Shaping an antibody interface on a MoaD/ThiS family protein

The surface our antibody covers is a patch of beta strands, the loops around it, and a C-terminal tail ending in two glycines. It belongs to a MoaD/ThiS family protein from an unclassified Okeania. All structures here are predictions, and every effect on binding is computed from them rather than measured.

The target: MAIKVNYFAQIKQVVGGIDSETIQLETPCSVKQLVNKLVENHGDSLQNLLLDSSGNLRSTILLVIGDAQIPWNSPVEIKEGDEISLLSPLAGG

The starting Fv: VH: EVQLVESGGGLVQPGGSLRLSCAASGFTLNNSFMNWVRQAPGKGLEWVGFILILEKSHTTEYSTSVKGRFTISRDNSKNTLYLQMNSLRAEDTAVYYCARDDLEDYEAFWGQGTLVTVSS VL: DIQMTQSPSSLSASVGDRVTITCRASSSVEGVHWYQQKPGKAPKLLIYDTSNLYSGVPSRFSGSGSGTDYTLTISSLQPEDFATYYCQQFNGTSVTFGQGTKLEIK

The two are predicted to dock like this:
């Protein structure tokens, strides 16, 4: 199954300047599993930008699926065709 | 060049409703982080709410002082952001600013503000 | 939420002075932004993400801090710097401004 991840601002810079990426999944996954997979694929620069020292998503990083901001601990299941956006807004955070 | 112009302010009775507009030019609202911020006369800045606008979706958040009474929306065809204010109170009296955060270029722009007066 | 408390609430200073304004968060935050506002005008961004100088802002402005304690410093005050200054934080779901610090000419 495939999902699309969109990258904005400084997040885009640390993933090599790409606007978006298609992620192949064997099964639906959690928010935490997706983010850890992205960090695994892109290395320490993305890890340091997205995650705090405890491995949790930094509060200033927004993860959006469809119309909803998704909290780090959400039980939401990411599935076929979902489009995820990762953002670090300037004036609001 | 980027410009934000607020309008729709005026005098309204307590319990009334008013809709503010923020007309954008020099950019499209897509991929924008837009905030409404208010300032009561002689007071400091108070955040009202934001809308995060993506290509096909958006999300909103509101301060506790306005949640349930105020709604942020947009009209793509008019490149305009709205603040619908219901159940207005005297403490909502303020100059209302819209402010844009450019997700791509780390640029911040503010409108000139529009005055809302809630009084009998 | 997070409360942002600025100190001092007002300050009188002379041109050429070094000025420090502080902002304290009620719990740890990931950074703050600083704004300048002159009477009758919209705020202008000075410093974003604690220490980054916004485009066009003079280098006499600087920011620092971490956790709960943040500062804005003006190294040599100029006549155009007399204004009100606000700090601001963002925690993903809400935005909070400090109450402001009015900087006046002595």
């Amino acid at each position: 199954m495939a999902i699309k991840v969109n990258y904005f601002a400084q997040i885009k810079q640390v993933v090599g300047g790409i606007d978006s990426e298609t992620i192949q999944l064997e099964t639906p996954c959690s928010v935490k599993q997706l983010v850890n997979k992205l960090v695994e694929n892109h290395g320490d620069s993305l890890q340091n930008l997205l995650l705090d020292s405890s491995g949790n998503l930094r509060s200033t990083i927004l993860l959006v699926i469809g119309d909803a901001q998704i909290p780090w601990n959400s039980p939401v299941e990411i599935k076929e065709g979902d489009e995820i956006s990762l953002l670090s807004p300037l004036a609001g955070g | 060049e980027v410009q934000l112009v607020e309008s729709g302010g005026g005098l309204v009775q307590p319990g009334g409703s008013l809709r503010l507009s923020c007309a954008a030019s020099g950019f499209t609202l897509n991929n924008s982080f837009m905030n409404w911020v208010r300032q009561a006369p002689g007071k400091g800045l108070e955040w009202v709410g934001f809308i995060l606008i993506l290509e096909k979706s958006h999300t909103t958040e509101y301060s506790t002082s306005v949640k349930g009474r105020f709604t942020i929306s947009r009209d793509n065809s008019k490149n305009t952001l709205y603040l619908q204010m219901n159940s207005l109170r005297a403490e909502d009296t303020a100059v209302y600013y819209c402010a844009r955060d450019d997700l791509e270029d780390y640029e911040a722009f503010w409108g000139q503000g529009t005055l809302v007066t809630v009084s009998s | 939420d997070i409360q942002m408390t600025q100190s001092p609430s007002s300050l009188s200073a002379s041109v050429g002075d070094r000025v420090t304004i502080t902002c304290r968060a009620s719990s740890s935050v990931e950074g703050v932004h600083w704004y300048q506002q002159k009477p009758g005008k919209a705020p202008k961004l000075l410093i974003y993400d604690t220490s980054n100088l916004y485009s066009g802002v003079p280098s006499r402005f600087s920011g620092s801090g971490s956790g709960t304690d943040y500062t804005l410093t003006i190294s040599s005050l100029q006549p155009e710097d007399f204004a009100t200054y606000y700090c601001q934080q963002f925690n993903g779901t809400s935005v909070t401004f400090g109450q402001g610090t009015k900087l006046e000419i002595k």

Numbering runs sequentially along each chain. Antibody residues are marked VH or VL, and unmarked residues are the target's. Each mutant is built on the best design so far, the template, and compared with it.

1. We begin with VH leucine 103 to proline and VL phenylalanine 90 to leucine. VH Leu103 rests on Phe8 and Leu87, while VL Phe90 meets Leu62, Pro89 and Gly92. Predicted binding is reduced, and the template stays. The mutant cannot be placed reliably, so lost hydrophobic packing is only a guess.

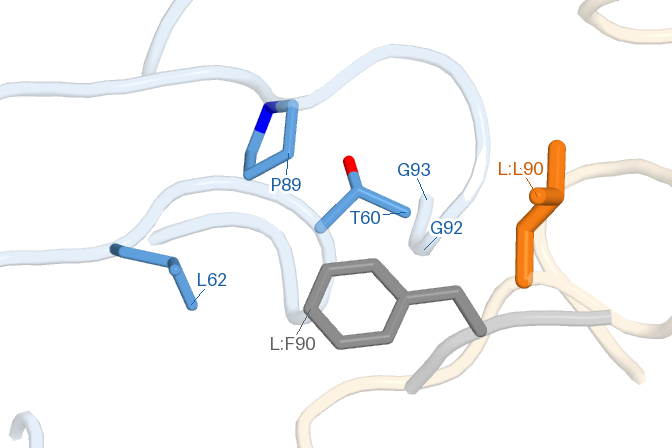
VL phenylalanine 90 (gray) to leucine (orange), with the mutant laid onto the template's pose beside target Thr60, Leu62, Pro89 and Gly92 (blue). Here and below, any dashes link polar atoms that lie close in one sampled model; a bond that most other predictions lack is treated as absent in the text.

2. Now we change VL phenylalanine 90 to tyrosine, adding a hydroxyl to the ring beside Leu62 and Pro89. Predicted affinity is much lower. No dependable pose emerges, but this nonpolar site may have neither room nor a partner for a hydroxyl.

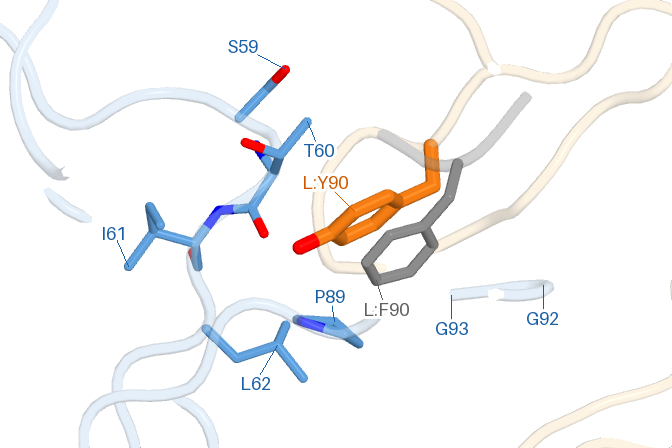
VL phenylalanine 90 to tyrosine, among target Ser59 through Leu62, Pro89, Gly92 and Gly93.

3. This mutant takes VL glycine 31 to threonine and VL threonine 93 to lysine. The glycine has no consistent contact, and VL Thr93 only brushes Gln69. The modelled interface improves, giving us a new template. VL Thr31 grazes Thr60 and the lysine finds no steady partner, while VH Trp110 and VL Val95 gain contacts with the terminal glycines. The benefit may be indirect, and we cannot assign it to either change.

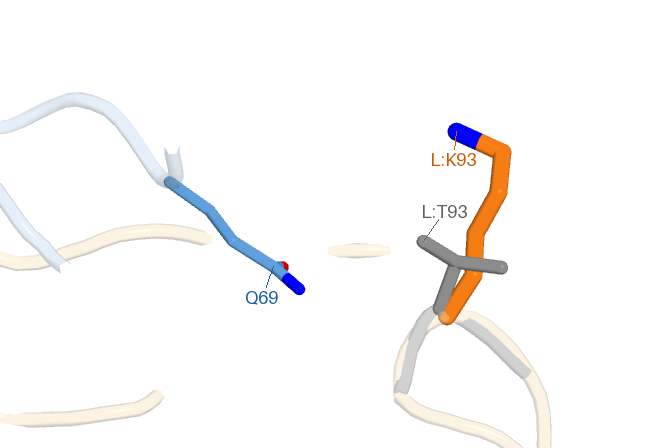
VL threonine 93 to lysine, shown with target Gln69.

4. Next come VH leucine 103 to phenylalanine and VL glycine 92 to leucine. VH Leu103 touches Phe8, Leu87 and Pro89 and shares a backbone hydrogen bond with Ala9; the glycine's backbone bonds to Ser59 and Gln69. By the model, this mutant is less likely to bind. Its placement is uncertain, though added bulk could disturb those close backbone approaches.

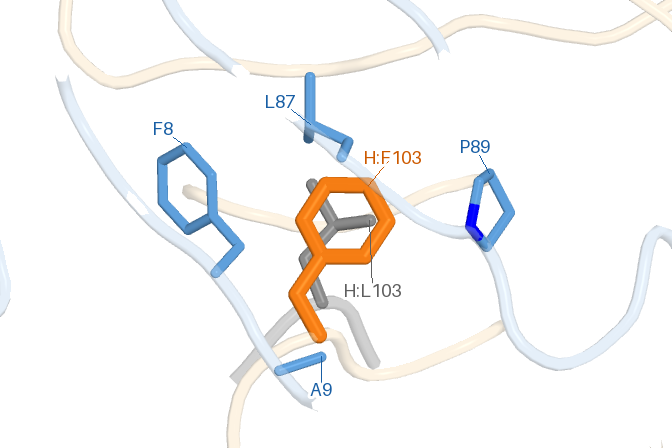
VH leucine 103 to phenylalanine, with target Phe8, Ala9, Leu87 and Pro89.

5. Here we change VH leucine 103 to tryptophan, at the Phe8 and Leu87 patch, and VH glutamate 104 to valine, at a salt bridge with Lys12. Predicted binding is sharply reduced. Without a trustworthy pose, crowding and the missing charge are both plausible causes.

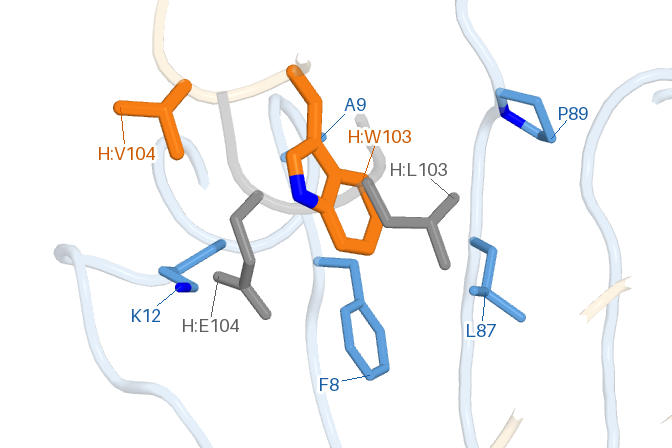
VH leucine 103 to tryptophan and VH glutamate 104 to valine, laid onto the template's pose near target Phe8, Lys12, Leu87 and Pro89.

6. Consider VL glutamate 30 to leucine. The glutamate lies against Thr60 and forms a salt bridge with Arg58, but also sits near the like charge of Asp52. Predicted affinity is far lower. The model settles on no clear pose; the attraction to Arg58 probably outweighs any repulsion from Asp52.

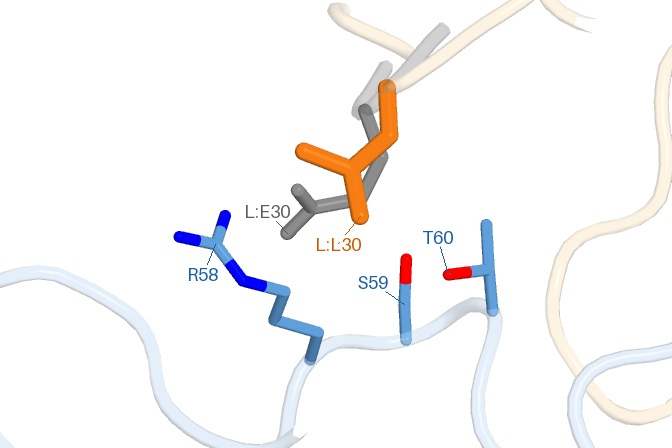
VL glutamate 30 to leucine, beside target Arg58, Ser59 and Thr60.

7. At the same Arg58 contact we change VL glutamate 30 to aspartate, along with VL lysine 93 to serine, where there is no steady contact. The modelled interface deteriorates. The aspartate only skims Arg58, Ser59 and Thr60, and the serine finds no partner. The salt bridge is gone, suggesting that reach matters as well as charge.

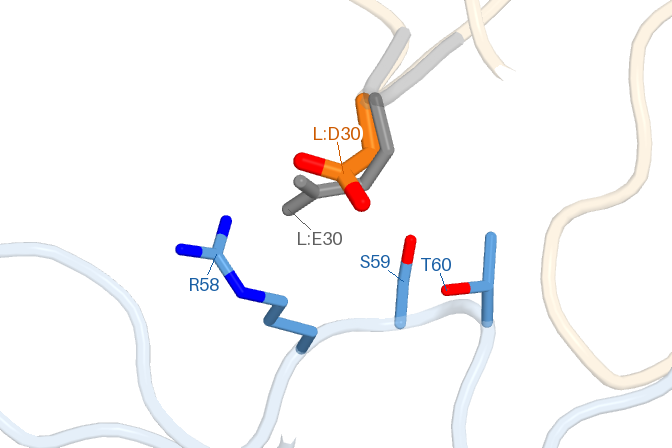
VL glutamate 30 to aspartate, beside target Arg58, Ser59 and Thr60.

8. Now take VH threonine 59 to arginine and VL glycine 92 to arginine. The threonine lies on Asp67 and Ala68, and the glycine bonds to Ser59 and Gln69. Predicted binding is reduced. Both arginines reach Gln69, and VL Arg92 adds hydrogen bonds to the backbone of Leu57, Arg58 and Ile61. However, VH Leu54 loses its packing against Val64, as does VH Ser57 against Asp67, so the new bonds may come at the expense of the wider fit.

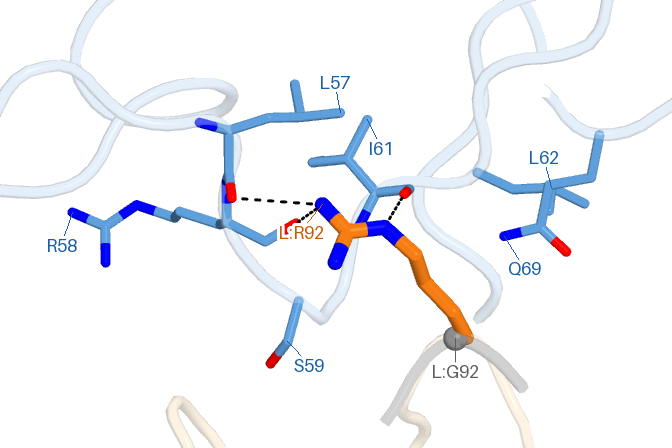
VL glycine 92 to arginine, with target Leu57, Arg58, Ser59, Ile61, Leu62 and Gln69.

9. We pair VH alanine 108 to lysine with VL asparagine 91 to aspartate. The old residues lightly touch Leu90 and Ser59, respectively. Predicted affinity is higher, and both changes enter the template. The lysine reaches Gly93, the aspartate still only grazes Ser59, and VL Gln88 gains a hydrogen bond to the Ala91 backbone. A positive charge may suit the target's terminal carboxylate, although the lysine is not tested alone.

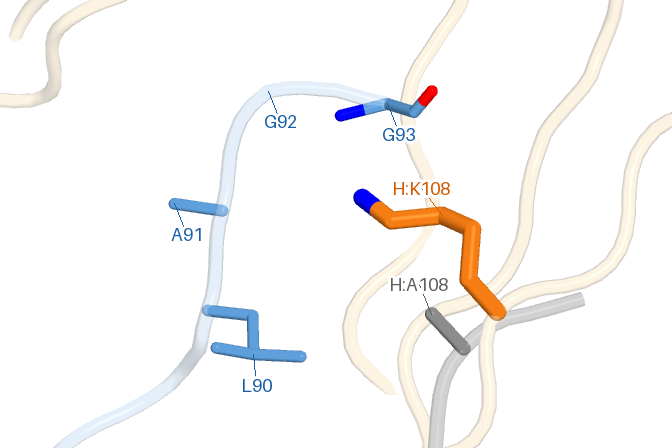
VH alanine 108 to lysine, by the target's tail from Leu90 to Gly93.

10. We then change VL aspartate 91 to glutamine, at that glancing contact with Ser59. The model finds this mutant less likely to bind. Glutamine hydrogen-bonds to Ser59, but VH Thr59 loses Asp67 and Ala68. A local gain again seems to cost packing elsewhere.

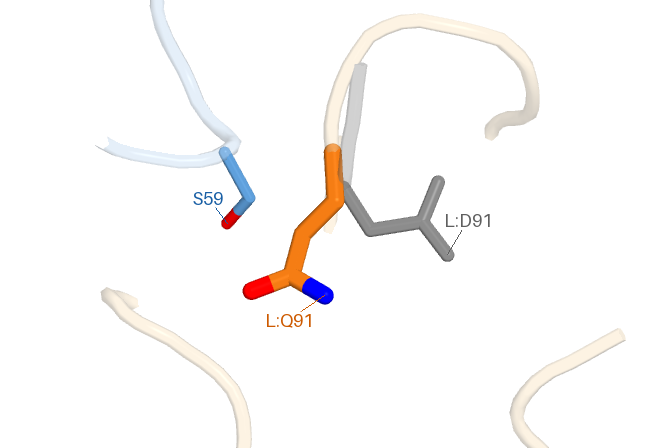
VL aspartate 91 to glutamine, next to target Ser59.

11. This mutant combines VH glutamate 104 to leucine with VL phenylalanine 90 to leucine. The glutamate pairs with Lys12, and the ring now touches Leu62, Pro89 and Ala91. Predicted binding is greatly reduced. We have no reliable pose, and losing either the salt bridge or the ring could be responsible.

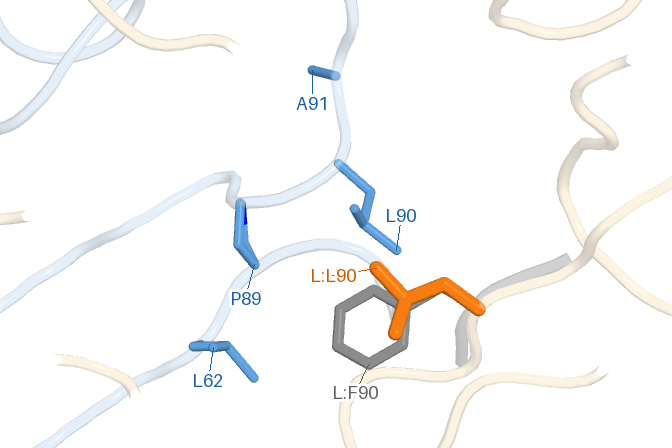
VL phenylalanine 90 to leucine, with target Leu62, Pro89, Leu90 and Ala91.

12. Next are VH aspartate 101 to alanine and VL tyrosine 48 to asparagine. The aspartate hydrogen-bonds to the Ala91 backbone, and the tyrosine, a framework residue, leans on Leu90. The modelled interface deteriorates. Both replacements merely brush Ala91, and VL Gln88 loses its bond there. The smaller side chains probably hold the tail more loosely.

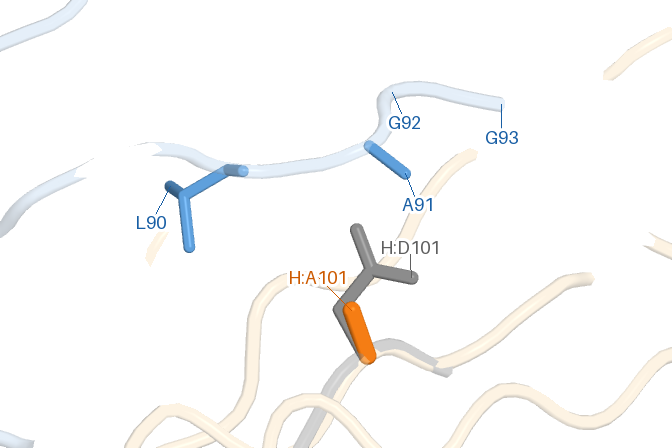
VH aspartate 101 to alanine, alongside target Leu90 through Gly93.

13. We return VH lysine 108 to alanine and change VL threonine 31 to asparagine. The lysine contacts Gly93, and the threonine just reaches Thr60. Predicted affinity is lower. Alanine only grazes Leu90 and asparagine has no steady contact, though VH Asp101 gains packing against Pro89 and Leu90. This fits a useful role for the lysine without isolating it.

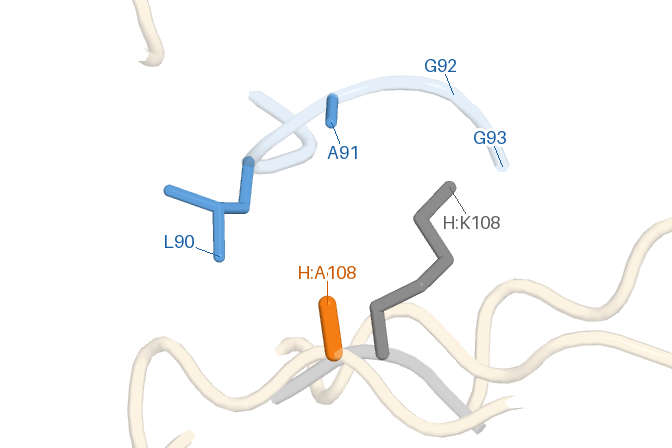
VH lysine 108 to alanine, alongside target Leu90 through Gly93.

14. Here we have VH tyrosine 106 to phenylalanine and VL phenylalanine 90 to leucine. The tyrosine touches Ala9, Ser88 and Leu90 and bonds to the Ser88 backbone; VL Phe90 meets Leu62, Pro89 and Ala91. By the model, this mutant is far less likely to bind. VH Phe106 contacts Ala9, Gln10 and Leu90 without that bond, VL Leu90 keeps only Pro89, and VH His58 and VH Thr59 lose their contacts at Asp67 and Ala68. Either change might unsettle the fit.

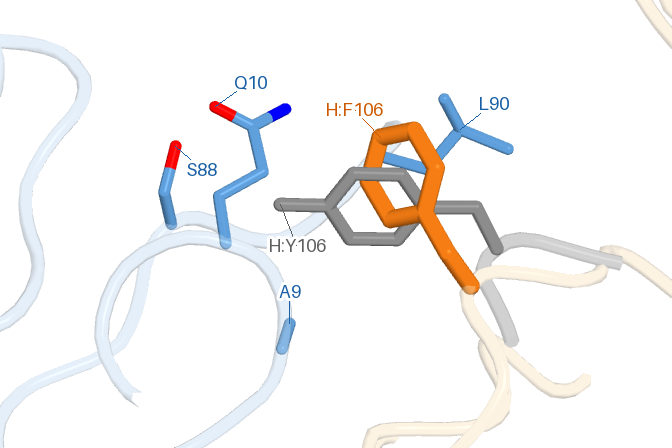
VH tyrosine 106 to phenylalanine, with target Ala9, Gln10, Ser88 and Leu90.

15. Now we change VH leucine 103 to glycine, where the template touches Leu87. Predicted binding is reduced. Glycine makes only faint contact with Ala9. Other VH residues pick up Phe8, Leu62 and Leu87, but contacts with Val64, Asp67 and Ala68 are lost, suggesting that leucine helps seat the whole domain.

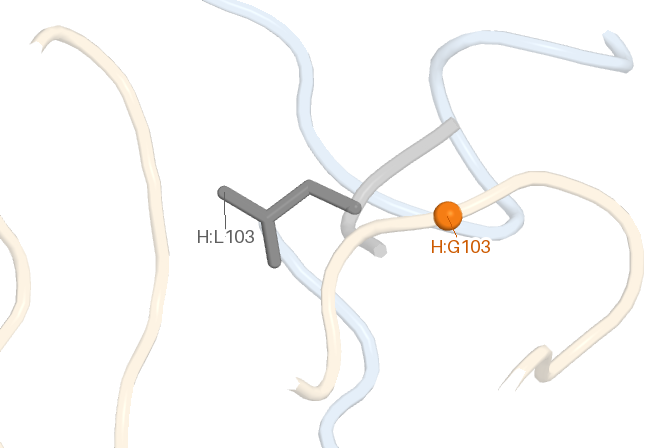
VH leucine 103 to glycine, with the template laid onto the mutant's pose and no target residue near enough to draw.

16. We turn to VH glutamate 107 to threonine, at a position with no consistent target contact. Predicted affinity is much higher, and this becomes the template. The threonine only brushes Leu90, but VH Asn35 gains a hydrogen bond to Gly93, VH Val37 also meets Gly93, and VH Asp101 settles against Pro89. VH Tyr106 gives up its bond to Ser88. The threonine's own contact hardly explains the gain; perhaps removing a negative charge helps the tail's carboxylate settle between the domains.

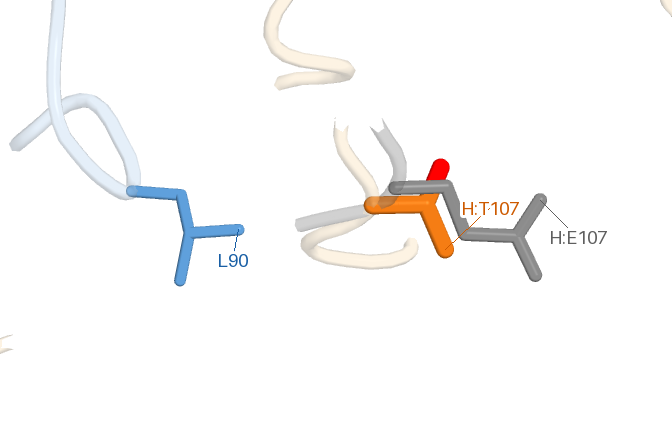
VH glutamate 107 to threonine, near target Leu90.

That last template is our best design, and by the model it is far more likely to bind than the start. It carries VH Thr107, VH Lys108, VL Thr31, VL Asp91 and VL Lys93.

The final Fv: VH: EVQLVESGGGLVQPGGSLRLSCAASGFTLNNSFMNWVRQAPGKGLEWVGFILILEKSHTTEYSTSVKGRFTISRDNSKNTLYLQMNSLRAEDTAVYYCARDDLEDYTKFWGQGTLVTVSS VL: DIQMTQSPSSLSASVGDRVTITCRASSSVETVHWYQQKPGKAPKLLIYDTSNLYSGVPSRFSGSGSGTDYTLTISSLQPEDFATYYCQQFDGKSVTFGQGTKLEIK

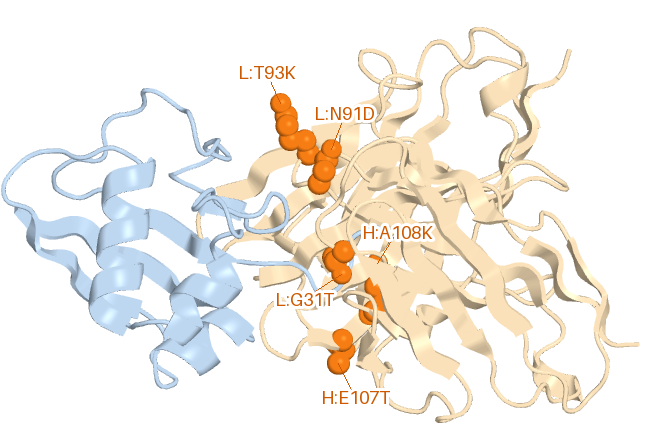
The whole final complex, with the target pale blue, the antibody pale orange, and side chains that differ from the start as orange spheres.

So what does this target want? The predictions favor enclosing its tail between VH and VL. Polar side chains at VH Asn35, VH Asp101, VH Lys108, VL His33, VL Tyr35 and VL Gln88 bond to the tail's backbone, while VH Tyr106, VL Leu45 and VL Tyr48 cover Leu90. At VH position 107, neutral threonine is strongly preferred to glutamate.

Around the tail, the model favors phenylalanine at VL position 90 against Leu62 and Pro89, a medium-sized leucine at VH position 103 against Phe8 and Leu87, and glycine at VL position 92. Two long acidic side chains, VL Glu30 and VH Glu104, pair with Arg58 and Lys12. The support for VL Gly92 and VH Glu104 comes only from paired changes.

The predictions argue against adding a hydroxyl to VL Phe90, shortening or neutralizing VL Glu30, and gaining hydrogen bonds near Ser59 at the cost of VH contacts along Val64 to Ala68.